Side-chain changes in a minibinder against a Plasmodium HscB domain

A binder for this site had to cover exposed hydrophobic side chains on a helical surface while accommodating the charged and polar groups around them. The target was the co-chaperone HscB C-terminal oligomerisation domain-containing protein from Plasmodium, and the binder was a 79-residue miniprotein that met it with its first and third helices. All structures and binding effects were computed rather than measured.

Target sequence: MSPSTLRPISKIPEEENLEDSEFLAEIVQVNEQIGDPEANITLMTKEYQDKYEDHIEKIKLHFDEGNFEDILKALKKLKFINRILDRLQNV

Starting binder: SEEERKKEQKRKIRKMIIEILIDSAKLMADNPEARELMKEFAAADSLEDKIEIAERLLDVLQKARKEALKRYLERLSAQ

This is the structural model for those sequences.
């Protein structure tokens, strides 16, 4: 063990990092599915539009609460959702 | 400090919203409300004011995204 890790636990674990890992895994799967000629693109588009709107509403709530950490996390996810919608909709 | 941490989070939020708006320029092209809010955003002096205007810009983007979905579904029904 190095002197810089004398604490009994490693750097602060964050539950949001685990949630972000699951989200990124979903994004990878969806990006692969979009390339599949058997994919239901219309269903995927509607599902991701719903996710987009859900994240906008979360961001509004977090703004009202002054919860800046959660605003930032939701914005990062919204950026990926926007890119998926662009690819699904050819815009 | 906690205040410095919050200020850094606000700066990151501003940066992320700017990136989203740049990526969404095509969706928001020719939108007069977006143009006016972007002028207000540029003119605002405080970080807090910029973030408040940015929240309103996200509403405009939401409306543009809904319109884009409508056009997409219309294209599919025309196949």
């Amino acid at each position: 063990m190095s002197p810089s890790t004398l604490r009994p636990i490693s750097k602060i674990p964050e539950e949001e990092n685990l949630e972000d890992s699951e989200f990124l895994a979903e994004i990878v799967q969806v990006n692969e599915q979009i390339g599949d000629p058997e994919a239901n693109i219309t269903l995927m588009t509607k599902e991701y539009q719903d996710k987009y709107e859900d994240h906008i509403e979360k961001i509004k709530l977090h703004f009202d609460e002054g919860n800046f950490e959660d605003i930032l996390k939701a914005l990062k996810k919204l950026k990926f959702i926007n890119r998926i919608l662009d690819r699904l909709q050819n815009v | 400090s906690e205040e410095e941490r919050k200020k850094e989070q606000k700066r990151k939020i501003r940066k992320m919203i700017i990136e989203i708006l740049i990526d969404s320029a095509k969706l928001m092209a020719d939108n007069p409300e977006a143009r006016e809010l972007m002028k207000e955003f540029a003119a605002a002096d405080s970080l807090e004011d910029k973030i408040e205007i940015a929240e309103r810009l996200l509403d405009v983007l939401q409306k543009a995204r809904k319109e884009a979905l409508k056009r997409y579904l219309e294209r599919l029904s025309a196949q």

Each design was compared with its parent, the best binder up to that point. The first, L69V/Y72K, changed two residues in helix 3, where Leu69 had rested against target Gln49 and Tyr72 against target Thr45 and Gln89. The pair was predicted to be beneficial, and the design became the parent. Val69 touched target Thr45 and Gln49, while Lys72 hydrogen-bonded to the target backbone at Gln89 and Val91. Binder Leu73 also gained contact with target Thr42 and Thr45, although Arg65 and Lys66 each lost an interaction. A flexible amine probably suited the backbone oxygens at the target's C terminus, but the two changes were not tested separately.

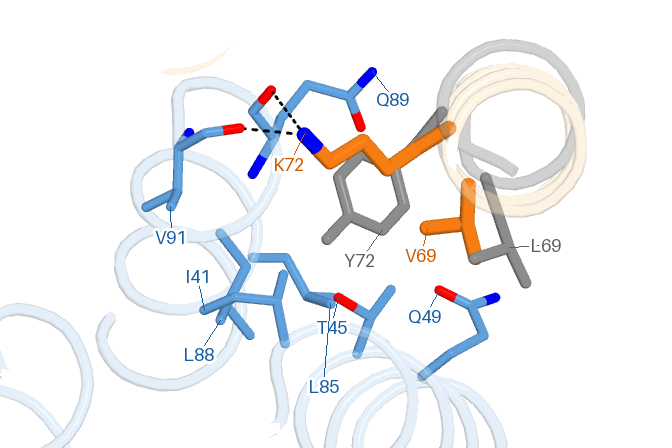
L69V/Y72K near target Thr45, Gln49, Gln89 and Val91, with old side chains in gray, new ones in orange and target residues in blue. The close-ups each come from a single predicted structure, whose polar contacts are dashed; a bond that most other predictions lack is treated as absent in the text.

K12Y/K66Q replaced Lys12 in helix 1, which lay against target Leu72, and Lys66 in helix 3, which only grazed target Gln49 and Glu53. With these changes, modelled binding stayed about where it was, and the parent was kept. Tyr12 still touched Leu72, and Gln66 formed a hydrogen bond to Glu53. Such a bond may have gained little over the bonds to water that it replaced.

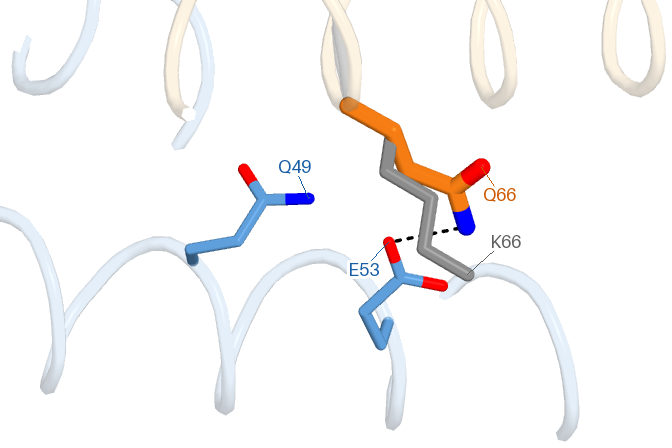
K66Q beside target Gln49 and Glu53.

R65E reversed the charge of a helix 3 arginine that lay against target Tyr52 and Leu85, hydrogen-bonded to Asn82 and formed a salt bridge with Asp86. The change made predicted binding far worse and was discarded. No reliable bound arrangement emerged. A likely cause was that it placed a carboxylate near target Asp86, turning attraction into repulsion.

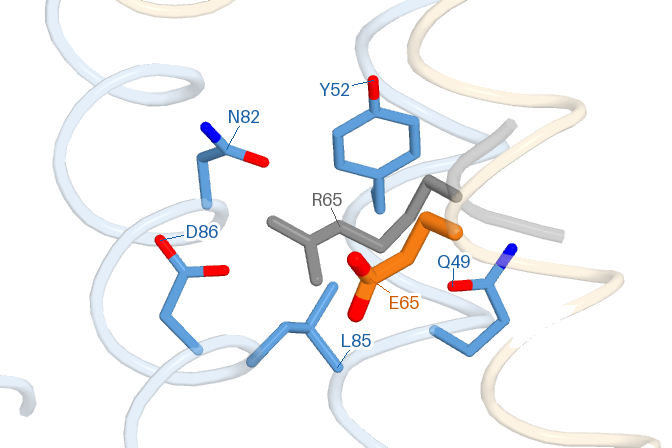
R65E laid onto the parent's pose, near target Tyr52, Asn82, Leu85 and Asp86.

I13R/E55L altered both contacting helices. Binder Ile13 sat among target Phe68, Ile71, Leu72 and Leu75, while binder Glu55 touched target Phe63 close to the like charge of Asp64. This design was expected to bind far more weakly than the parent and was dropped. It could not be placed on the target with confidence. Burying a charged arginine in a hydrophobic patch was the more plausible cause, although the pairing left that unproven.

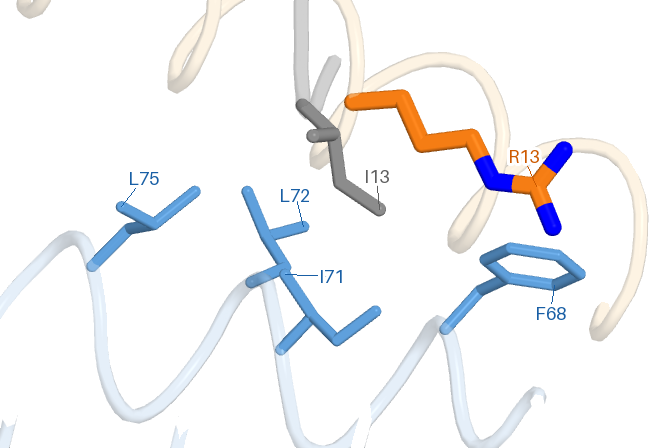
I13R superimposed on the parent's pose, among target Phe68, Ile71, Leu72 and Leu75.

Q9L changed a helix 1 glutamine that lay against target Phe68 and Glu69. The computed effect was beneficial, and Leu9 was carried forward. The leucine touched the same two residues, so the gain probably came from the nature of the contact. A hydrocarbon side chain can cover an aromatic ring without the cost of stripping water from an amide.

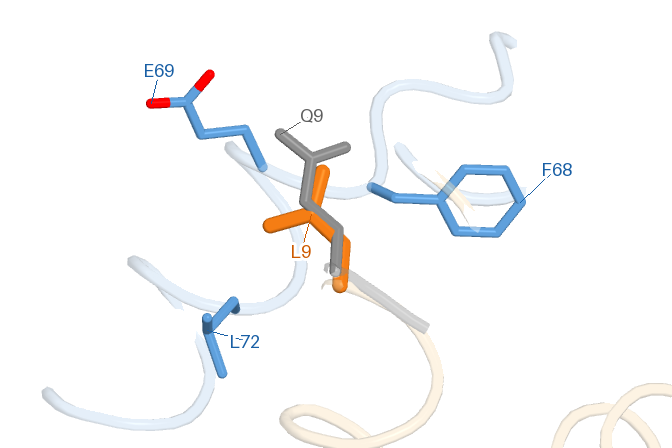
Q9L beside target Phe68, Glu69 and Leu72.

D23E/K66L lengthened Asp23 in helix 1, the salt-bridge partner of target Arg83, and replaced Lys66 at the fringe of target Gln49 and Glu53. Predicted binding remained much the same, so neither change was adopted. Glu23 paired with both Lys79 and Arg83 of the target, while Leu66 made as little contact as the lysine had. The extra salt bridge may have added little because binder Glu19 already offered Lys79 a partner.

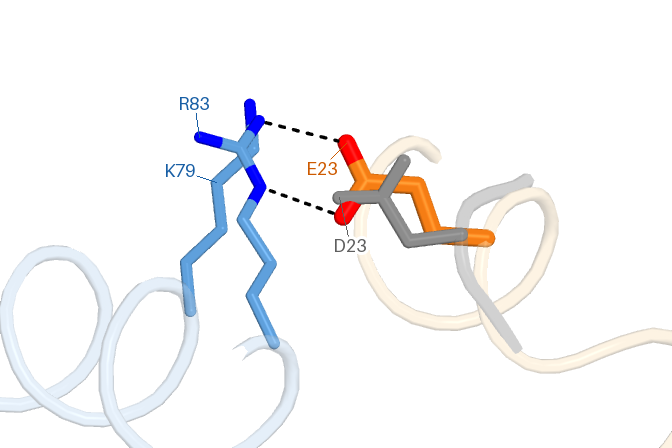
D23E with target Lys79 and Arg83.

I13V/E55I shortened the binder residue amid target Phe68, Ile71, Leu72 and Leu75 and removed the acid beside target Phe63 and Asp64. The changes made no clear difference to modelled binding, and the parent stood. Val13 kept the same neighbours, and Ile55 touched target Ile59 as well as Phe63. Elsewhere, binder Ile20 reached target Leu78 and Asn82, while binder Leu9 lost Phe68 and Gln62 lost Ile56. These and other shifts may have offset one another.

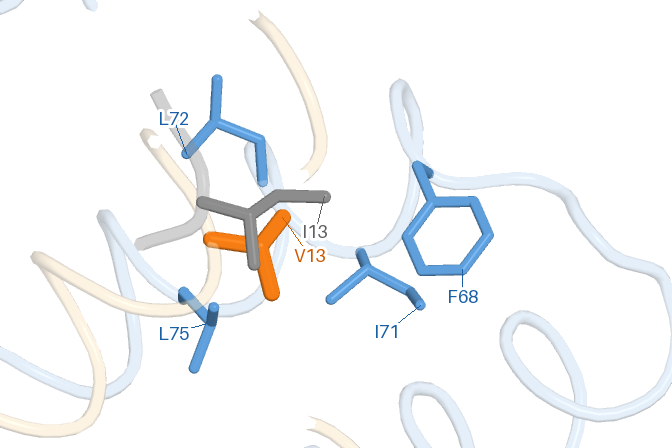
I13V among target Phe68, Ile71, Leu72 and Leu75.

I13K/Q62N put a lysine at the same hydrophobic patch and shortened Gln62 in helix 3, which touched target Tyr52, Glu53 and Ile56 and hydrogen-bonded to Glu53 and Lys60. The design was predicted to bind far more weakly than the parent and was set aside. It yielded no dependable model of the complex. Together with the earlier arginine, this suggested that position 13 did not tolerate a positive charge, though the shorter reach of Asn62 could also have contributed.

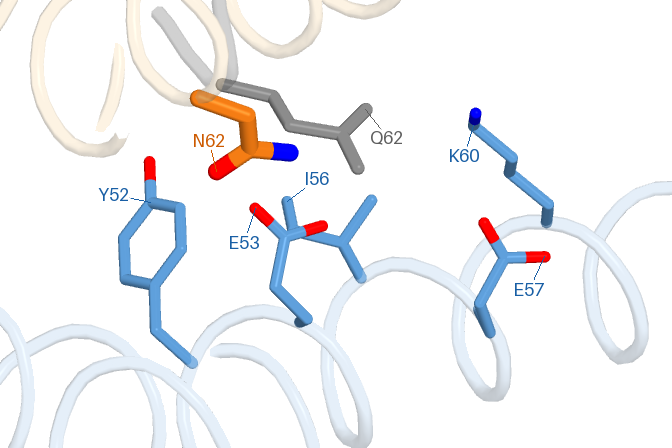
Q62N laid onto the parent's pose, near target Tyr52, Glu53, Ile56 and Lys60.

M16L/D59E replaced Met16 in helix 1, which lay across target Leu75, Lys76 and Lys79, and Asp59 in helix 3, which formed a salt bridge with target Lys60. The pair was computed to be inconsequential and was not retained. Leu16 touched target Leu72, Leu75 and Lys76, and Glu59 stayed against Lys60 without the salt bridge. Leucine apparently supplied comparable hydrophobic cover, unless opposing effects cancelled.

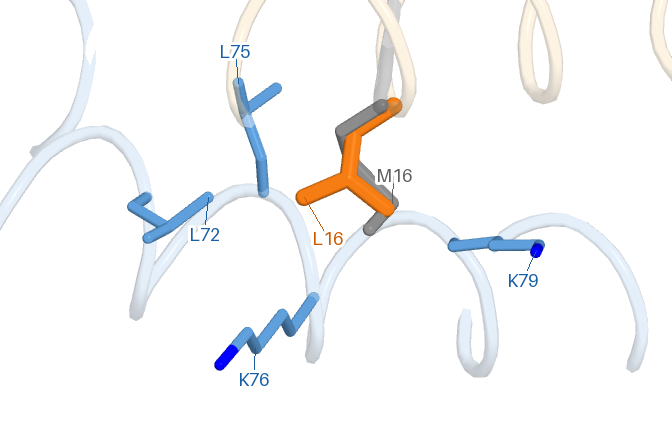
M16L near target Leu72, Leu75, Lys76 and Lys79.

D23P/L61N changed the aspartate paired with target Arg83 and a helix 3 leucine that only brushed target Tyr52. Here, predicted binding got worse, and the parent was kept. Pro23 had no stable target contact, and although Asn61 hydrogen-bonded to Tyr52, binder Gln62 lost its bonds to target Glu53 and Lys60. The lost polar interactions could explain the decline, as could proline's tendency to disrupt a helix.

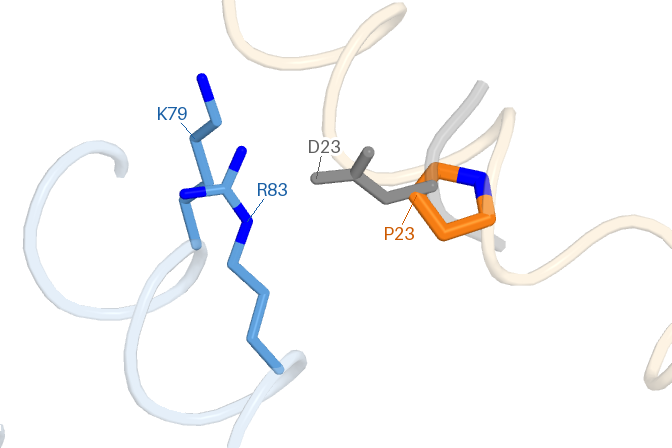
D23P opposite target Lys79 and Arg83.

L9F/E55F introduced aromatic rings at binder Leu9, beside target Phe68 and Glu69, and at binder Glu55, beside target Phe63. They left expected binding about the same and were not carried forward. Phe9 additionally reached target Leu72, and Phe55 reached target Ile59 and Ile71, but binder Ile51 lost contact with Phe63. The larger rings may have partly displaced existing packing.

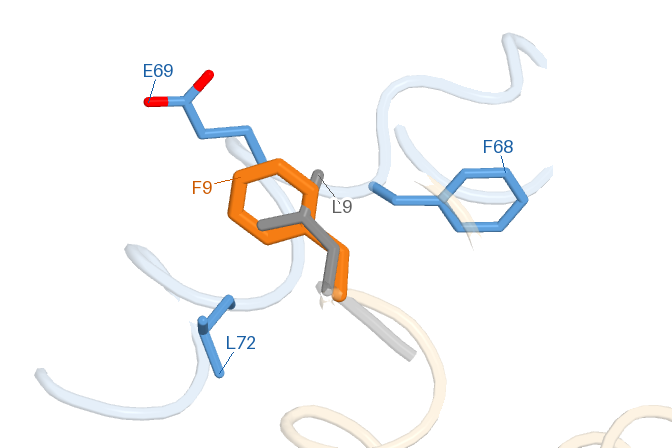
L9F beside target Phe68, Glu69 and Leu72.

K72I/L76N altered the far end of helix 3, where Lys72 bonded to the target backbone at Gln89 and Val91 and Leu76 rested on target Thr42. This binder was modelled as binding more weakly than the parent and was dropped. Ile72 still touched Gln89, but its side chain could not donate hydrogen bonds. Asn76 bonded to Thr42, while binder Arg65 lost its bond to the backbone of target Asn82. The result fitted a useful role for the lysine, although the loss of leucine packing may also have mattered.

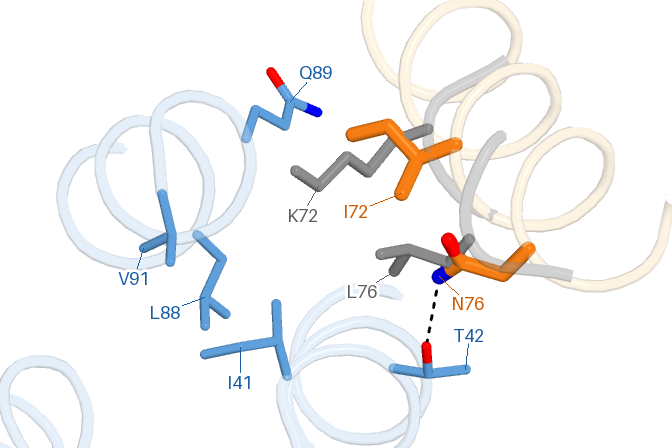
K72I/L76N near target Ile41, Thr42, Gln89 and Val91.

K12I/L73G replaced the binder lysine against target Leu72 and the helix 3 leucine that covered target Thr42, Thr45 and Lys46. The predicted effect was strongly detrimental, and the parent remained. Ile12 kept the Leu72 contact, but Gly73 made no lasting contact, and binder Gln62 lost its hydrogen bonds. Glycine was the likelier cause, since it both removes a packing side chain and destabilises helices.

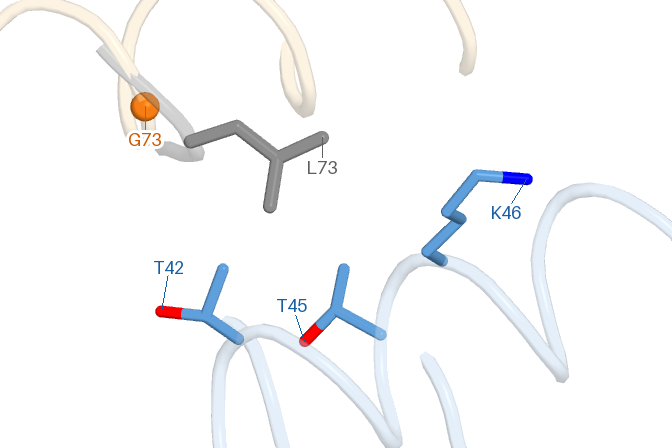
L73G opposite target Thr42, Thr45 and Lys46.

K12F/M16Y placed aromatic residues in helix 1, where Lys12 touched target Leu72 and Met16 touched target Leu75, Lys76 and Lys79. Computed binding stayed near that of the parent, which was retained. Phe12 lay against Leu72, and Tyr16 exchanged the Leu75 contact for one with Leu72. Both positions seemed able to accept extra bulk without profiting from it.

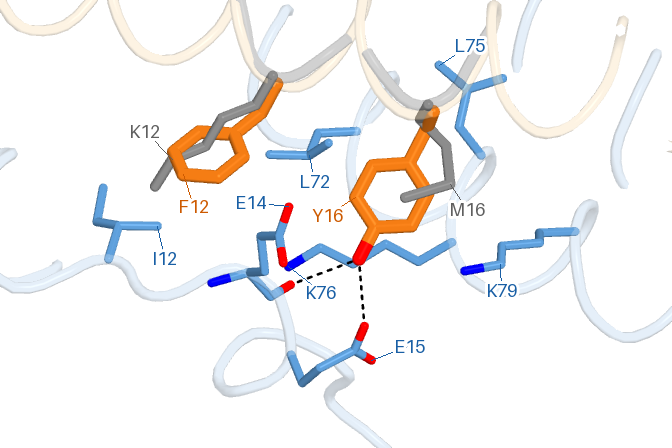
K12F/M16Y with the parent laid onto the new pose, near target Leu72, Leu75, Lys76 and Lys79.

L73Y enlarged the binder residue over target Thr42, Thr45 and Lys46. The change made predicted binding worse and was not kept. Tyr73 hydrogen-bonded to the backbone of Thr42 and Lys46 but packed only against Thr42, and binder Gln62 and Arg65 lost hydrogen bonds. The ring probably fitted this surface less well than leucine and disturbed contacts further along the helix.

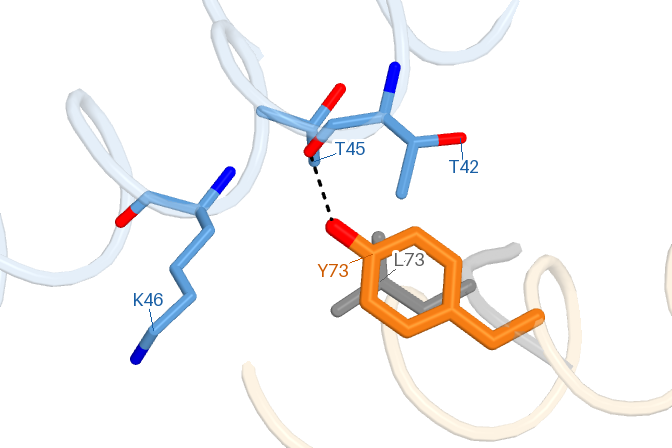
L73Y beside target Thr42, Thr45 and Lys46.

M16V/R65N shortened two binder side chains. Met16 lay across target Leu75, Lys76 and Lys79, and Arg65 engaged target Tyr52, Asn82, Leu85 and Asp86. This design was predicted to bind more strongly than the parent and replaced it. Val16 kept Leu75 and Lys76, while Asn65 stayed against Tyr52 and formed a hydrogen bond to target Gln49. The Asp86 salt bridge disappeared, as did the contact of binder Val69 with target Thr45 and the bond from binder Lys72 to the Gln89 backbone. The contacts did not readily explain the gain, and neither change was isolated, though shorter side chains may have lost less freedom on binding.

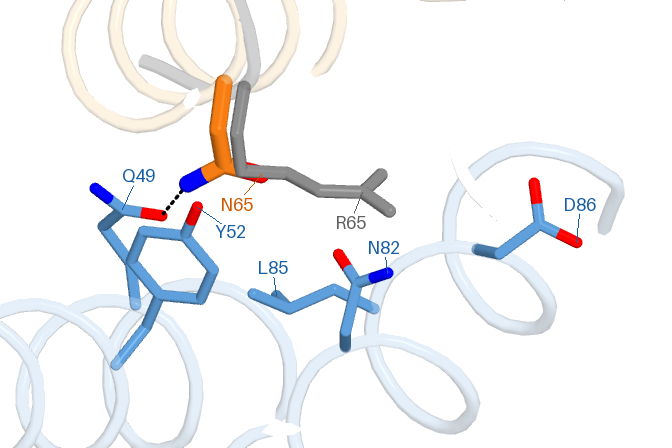
R65N among target Gln49, Tyr52, Asn82, Leu85 and Asp86.

N65K/L76Y replaced the new asparagine at target Gln49 and Tyr52, together with binder Leu76, which now touched target Ile41 and Thr42. The computed effect was detrimental, and the parent was kept. Lys65 recovered arginine-like contacts, including the salt bridge with target Asp86, but gave up the Gln49 bond, and Tyr76 kept the leucine's neighbours. Binder Gln62 lost target Glu53, and the backbone of binder Ala68 lost its bond to target Gln89. Either larger residue may have shifted how helix 3 was seated.

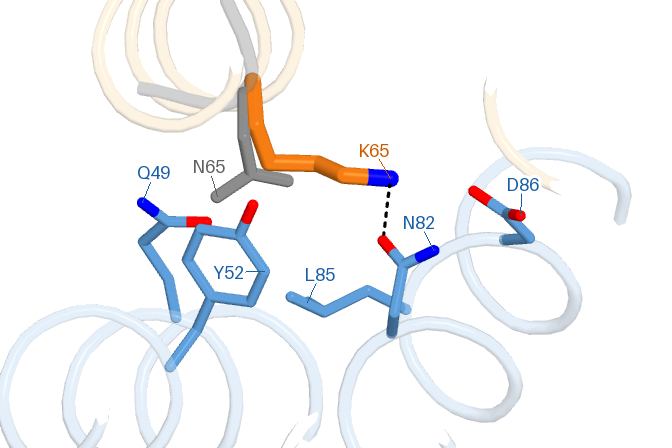
N65K near target Gln49, Tyr52, Asn82, Leu85 and Asp86.

The best design overall was the one produced by M16V/R65N, which carried Q9L/M16V/R65N/L69V/Y72K relative to the start. It was predicted to bind far better than the starting binder, and its interface was modelled with confidence.

Final binder: SEEERKKELKRKIRKVIIEILIDSAKLMADNPEARELMKEFAAADSLEDKIEIAERLLDVLQKANKEAVKRKLERLSAQ

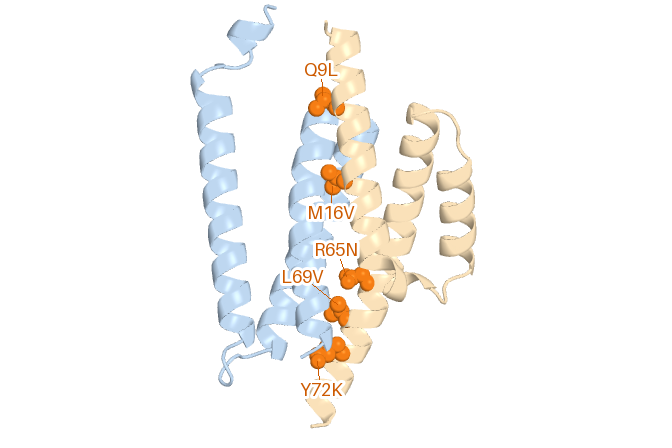
The final complex, with the target in pale blue, the binder in pale orange and the side chains that differ from the start as orange spheres.

On binder helix 1, the predictions favored aliphatic residues against the target patch of Phe68, Ile71, Leu72 and Leu75, namely leucine at position 9, isoleucine or valine at 13 and valine at 16. Binder Glu19 and Asp23 complemented target Lys79 and Arg83 alongside it. On helix 3, the favored design placed neutral amides at 62 and 65 to hydrogen-bond with target Glu53, Lys60 and Gln49, with valine at 69, lysine at 72 for the target's terminal backbone, and leucines at 73 and 76 near target Thr42. Only Leu9 and Leu73 among these were supported by single changes.

The predictions argued against an acid at binder position 65 and tyrosine at 73 and, from paired changes, against a positive charge at 13, glycine at 73, proline at 23 and loss of the amine at 72. Changes at 12, 55 and 66 brought no evident gain, and extra bulk or additional salt bridges did not reliably improve predicted binding.